Designing a minibinder for a guanylate cyclase domain-containing protein

The target is a guanylate cyclase domain-containing protein from Candidatus Aminicenantes bacterium.

Target sequence: MGSRRRFDYTAIGDTVNLASRLEGACKIYRVPILIGESSAILVRRELLLREVDVVRVVGKTTPVRIYEIIAEKEKATPQEEERVRLFEEALRFYREKAWPEAKIRFELLRDDSLARLYVHRCQEIIEHPPPPDYDGVFVLESK

Starting binder: SDEDEEREERKIFYRSLLKEMKKEALAKAKSKKDKRLIRKRYKIMMDFNENHPNRFARIMEGKPGDPDEEDDQ

Modelled complex:
Amino acid sequence: MGSRRRFDYTAIGDTVNLASRLEGACKIYRVPILIGESSAILVRRELLLREVDVVRVVGKTTPVRIYEIIAEKEKATPQEEERVRLFEEALRFYREKAWPEAKIRFELLRDDSLARLYVHRCQEIIEHPPPPDYDGVFVLESK
Amino acid sequence: SDEDEEREERKIFYRSLLKEMKKEALAKAKSKKDKRLIRKRYKIMMDFNENHPNRFARIMEGKPGDPDEEDDQ
């Protein structure tokens, strides 16, 4: 038997790139696992997903739509499905810059920490309106 | 077959990786509610790897996927 065997993890190196950049986002959004849209496409037939945000990471100009995994679709409860629908409706109002309407809808979900984050974001924007060219993309700070 | 053996080896590899990632996340968790959420979410990912190992590998390797592409099982 060889005294030391080299186990090659190089095939994983590319997979870690986005995940390592999203680690900080998991702390901000208080979710255990985030996936980008390219990964969401691979799982959306089997898994119930919830859009979390559209973010721009340092060193990249293209925004990334990120998702949280909620449940297997086969096992998703009607309550889980309804809560995702309500959250994503609120997010549509947020994207349309209808921040008071979005806030009201996020408040219906206040037992969810992500919804509370968005209540806070809506309130801050209402009190301190952004410039007209604000695109709704959250900028992740560098590490 | 050789293809079946590679698929099984890849599935086992990512199963082990997910277990390590879950362990690390649980160690950082601050509340029982957070730990329950972590366990639930990682169970979903581990089950997905068991049932769709090729698609899971593409996720972990950062390769964009064809949404209509299926595993061969």

All structures and binding effects described here are computed predictions, and none has been measured.

The first variant carries R10->Y in binder helix 1, where the arginine has no steady target contact. Is this mutation predicted to benefit binding?

Result: No, it is predicted to be detrimental. The tyrosine also finds no partner. Elsewhere, binder G62 gains a backbone hydrogen bond to target T15, and binder P67 loses one to target R45. These contacts do not explain the decline.

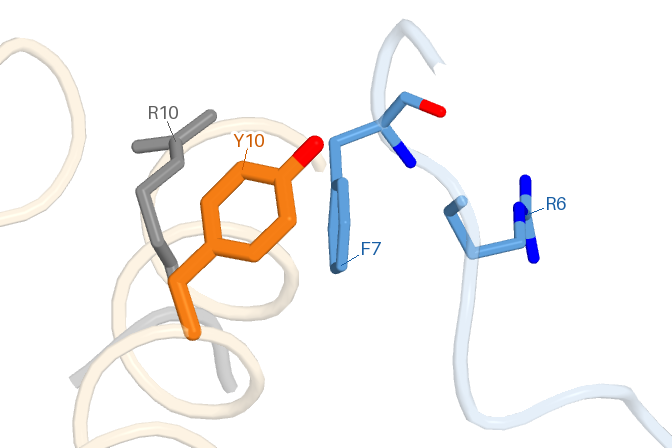
R10->Y near target R6 and F7, with the old side chain gray, the new one orange and target residues blue. Only one of the repeated predictions is pictured each time, with dashes for its possible hydrogen bonds; the discussion ignores those that don't recur across predictions.

In helix 2, binder Y42 rests against target I33. Would the Y42->F variant be expected to bind better or worse than the starting design?

Result: Worse. Phenylalanine still meets I33, and binder I59 gains contact with target V43. The missing hydroxyl may matter, but the contacts do not show how.

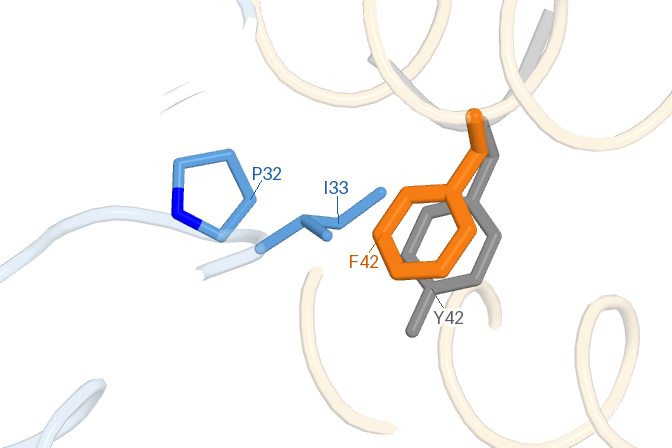
Y42->F beside target P32 and I33.

Binder L37, also in helix 2, lies against target P32. Which prediction fits L37->F: better, worse or tie?

Result: Worse, by a wide margin. The binder can no longer be placed reliably on the target. An aromatic ring may be too bulky for the space beside P32.

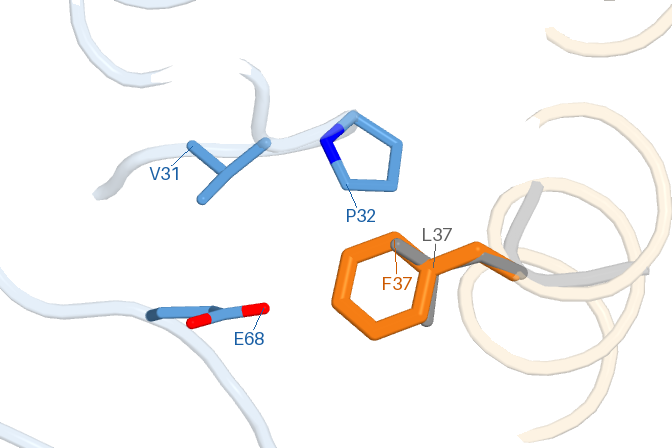
L37->F laid onto the earlier pose, with target V31, P32 and E68.

The next variant pairs F13->W with I59->K. Binder F13 in helix 1 touches target I12, and binder I59 in helix 3 touches target S39 and L42. Is the pair predicted to help binding?

Result: No, it is strongly detrimental, and no dependable binding arrangement emerges. Tryptophan may crowd target I12, or lysine may put a charge against nonpolar L42; the effects cannot be separated.

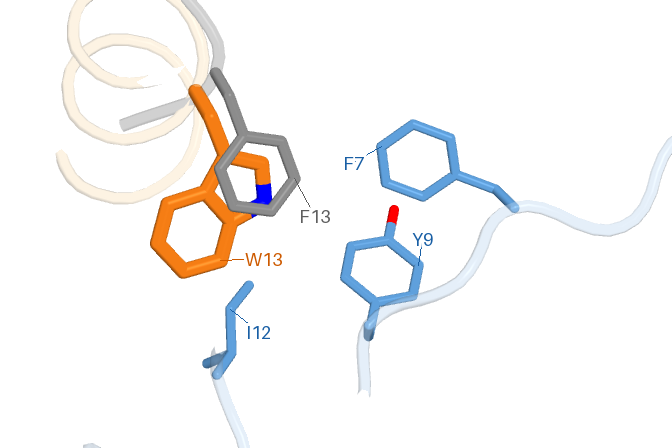
F13->W laid onto the earlier pose, with target F7, Y9 and I12.

I59->V alone shortens the binder side chain that meets target S39 and L42. Would predicted binding be better or worse than for the starting design?

Result: Better, and I59->V is carried forward. Valine keeps both contacts. It remains branched and nonpolar with one carbon fewer, so it may fit this surface more comfortably.

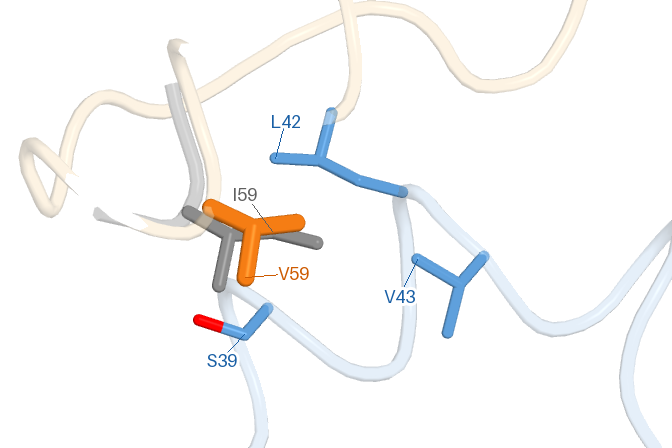
I59->V with target S39, L42 and V43.

Another variant combines I12->E, F48->M and R55->L. Binder I12 in helix 1 has no steady partner, while F48 in helix 2 covers target V43, E46 and L47. Binder R55 in helix 3 forms a salt bridge with target E46 and a hydrogen bond to the target L42 backbone, near the like charge of target R45. Is the prediction better, worse or tie?

Result: Worse. The binder sits differently, and its E12 has no steady contact. Its M48 retains only target L47, and its L55 leans on target L42, V43 and E46. Losing the ring's coverage or the arginine's polar bonds could account for the decline.

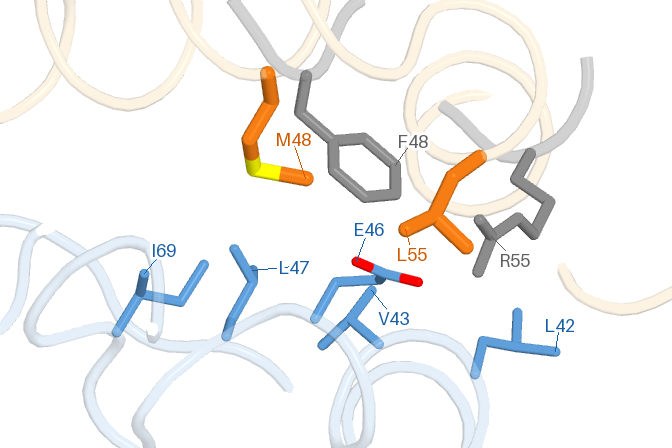
R55->L and F48->M with target L42, V43, E46 and L47.

Now R10->H, M45->K and G62->A come together. In the best design so far, binder R10 lies near target R5, binder M45 in helix 2 touches target I33 and I69, and the backbone of binder loop residue G62 hydrogen bonds to target T15. Can these mutations be expected to aid binding?

Result: No, they are highly detrimental, leaving the binder's placement uncertain. Burying lysine against two isoleucines is a plausible cause, though losing the flexible glycine or changing R10 may contribute.

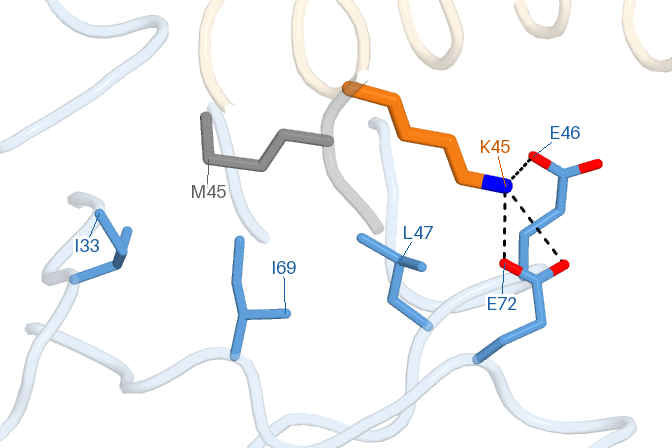
M45->K with target I33, L47 and I69.

Consider E6->Y, E61->Y and K63->L. Binder E6 in helix 1 has no regular partner, E61 in helix 3 grazes target I12, and K63 in the following loop brushes target L42. Should predicted binding be better or worse than for the best design so far?

Result: Much worse, with no reliable bound position. The sparse original contacts do not explain this, although exchanging three charged residues for more hydrophobic ones might unsettle the binder.

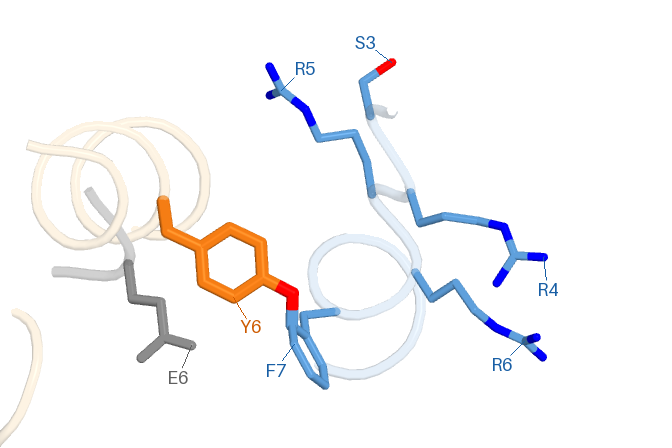
E6->Y near target R4, R5, R6 and F7.

Y14->Q changes a binder helix 1 residue without steady target contact, and F48->I replaces the ring over target V43, E46 and L47. Which tag suits the pair's predicted binding: better, worse or tie?

Result: Worse, and greatly so. No trustworthy pose is found. Isoleucine may fail to cover the patch as phenylalanine does, but Y14 could also matter to the binder's fold.

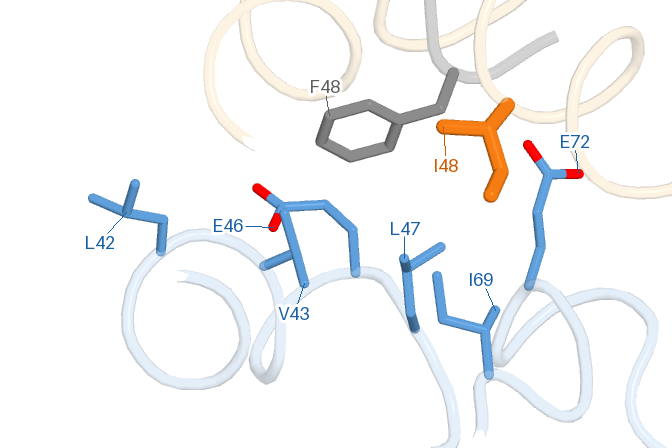
F48->I with target V43, E46 and L47.

Binder loop residue P67 lightly touches target I41 and R45. Is P67->E predicted to improve engagement of the target?

Result: No, it is inconsequential, and proline stays. Glutamate forms no lasting contact, even with positively charged R45, suggesting that this position contributes little.

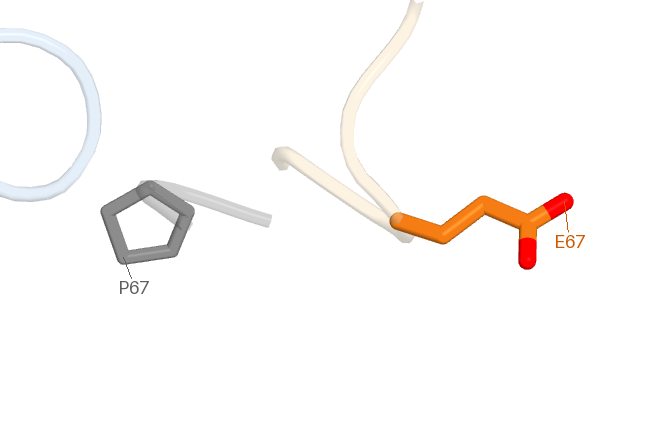
P67->E with the old binder laid onto the new pose and no target residue close enough to draw.

R41->Q and N51->K both fall in binder helix 2. R41 lies against target P32, I69 and I70, hydrogen bonds to the backbones of the latter two, and forms a salt bridge with target E68. N51 has no steady partner. Would this variant be expected to bind better or worse?

Result: Better, and both mutations are kept. Binder Q41 touches target P32 and I33 and hydrogen bonds to the backbones of target I33 and I69. Binder K51 grazes target E72, and binder K40 gains a hydrogen bond to the target I70 backbone. The shorter glutamine may suit these backbone groups despite the lost salt bridge, but neither mutation is tested alone.

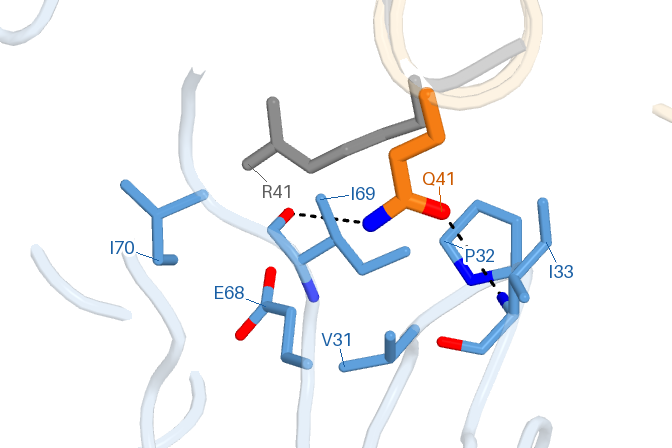
R41->Q with target P32, I33, E68, I69 and I70.

Binder K40 in helix 2 now bonds to the target I70 backbone and pairs with target E80. Is K40->R predicted to be better, worse or a tie?

Result: Tie, so lysine stays. Arginine makes the same interactions, suggesting that either positive side chain serves.

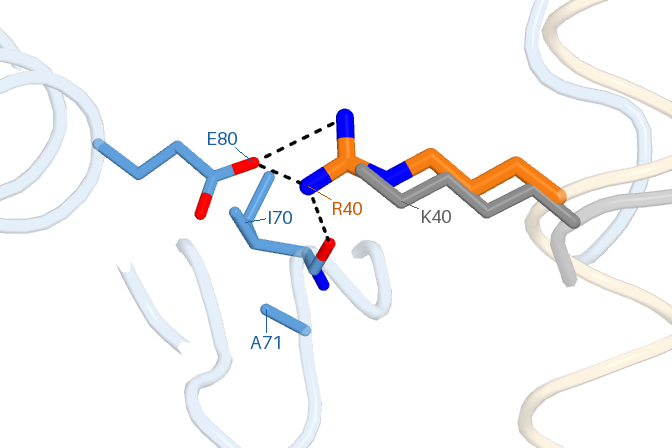
K40->R with target I70, A71 and E80.

Take D2->W, F48->M and K51->R together. Binder D2 in helix 1 lacks steady contact, F48 covers target V43, E46 and L47, and K51 just reaches target E72. Is this combination beneficial for predicted binding?

Result: No, it is strongly detrimental. Binder W2 has no steady partner, yet M48 keeps the ring's partners and R51 forms a salt bridge with target E72. Binder V59 also gains a backbone hydrogen bond to target S39, and binder E70 a salt bridge with target R45. The contacts do not explain the loss. Every variant replacing F48 fares worse, which casts suspicion on that change without isolating it.

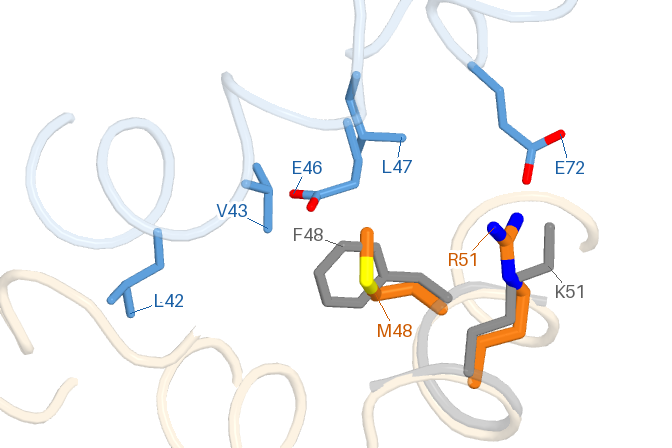
F48->M and K51->R with target V43, E46, L47 and E72.

Binder E5 in helix 1 makes no consistent target contact. Would E5->M make predicted binding better or worse?

Result: Neither; it is about the same and is not kept. Methionine also goes without a partner, so the position probably lies outside the interface.

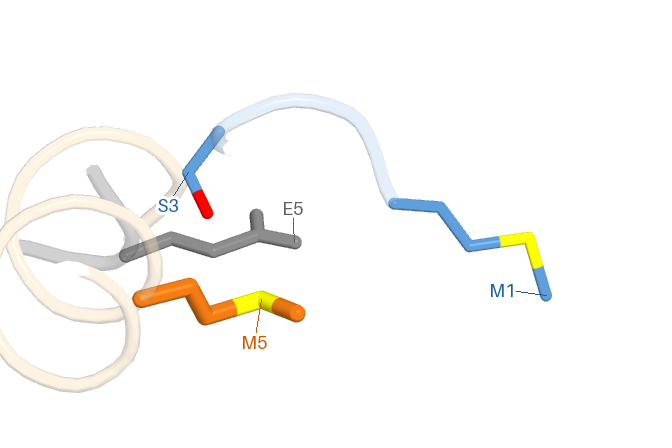
E5->M near target M1 and S3.

D47->K reverses a binder helix 2 charge near negatively charged target E72, while K63->F replaces the loop lysine brushing target L42. Does the prediction for the pair read better, worse or tie?

Result: Tie, and neither is kept. Binder K47 forms a salt bridge with target E72 but approaches the like charge of target K75, and binder F63 skims target T15 and S38. The pose shifts, and binder R10 loses a contact with target F7. Gains and losses may cancel.

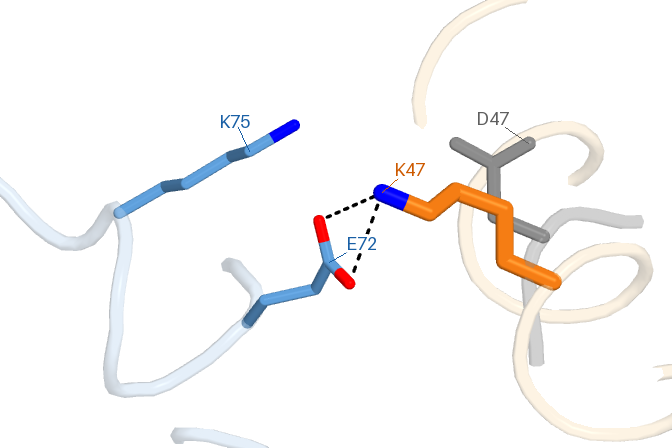
D47->K with target E72 and K75.

A further variant joins M45->I, K63->R and D66->Y. Binder M45 touches target I33 and I69; in the binder loop, K63 brushes target L42 and D66 has no steady partner. Can this set be expected to benefit binding?

Result: Yes, it is beneficial, and all three are kept. Binder I45 retains only target I33, R63 still brushes target L42, and Y66 grazes target I41. Binder R58 gains contact with target L42. The less flexible isoleucine may suit its nonpolar site, though the loop mutations could equally be responsible.

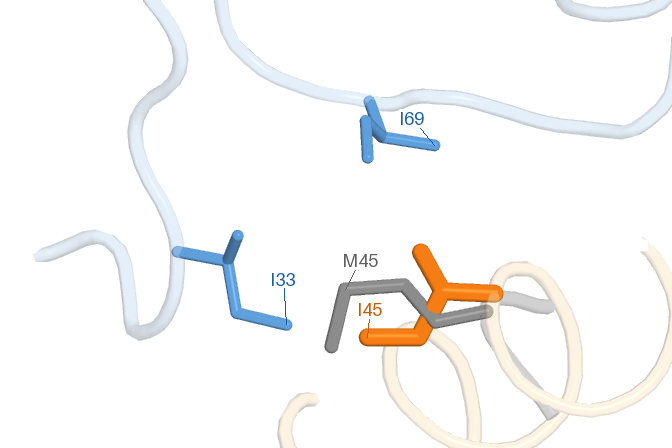
M45->I with target I33 and I69.

The best design overall carries R41->Q, M45->I, N51->K, I59->V, K63->R and D66->Y. It is predicted to bind far better than the start, with a confidently modelled interface.

Final binder: SDEDEEREERKIFYRSLLKEMKKEALAKAKSKKDKRLIRKQYKIIMDFNEKHPNRFARVMEGRPGYPDEEDDQ

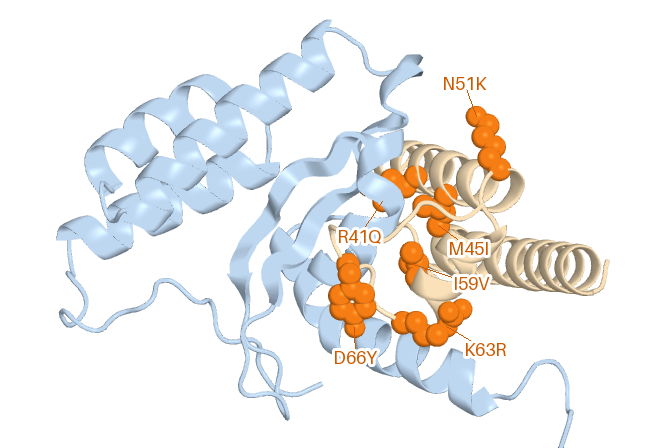
The final complex, with the target pale blue, the binder pale orange and side chains that differ from the start as orange spheres.

The predictions favor a largely nonpolar face on binder helix 2: L37 and I38 against target P32, Y42 and I45 against target I33, I44 against target L47, I69 and A71, and F48 over target V43, E46 and L47. Around it, the favored design uses Q41 to bond to the target backbone, a positive residue at 40 for target E80, K51 for target E72 and E74, and R55 for target E46. A compact valine suits binder position 59 beside target S39 and L42, while binder F13 covers target F7 and I12, and binder M60 meets target T15.

The predictions disfavor phenylalanine at binder positions 37 and 42 and tyrosine at 10. Less certainly, because those mutations come in groups, they disfavor replacing F48 or putting lysine at 45 or 59. An added salt bridge does not guarantee better predicted binding.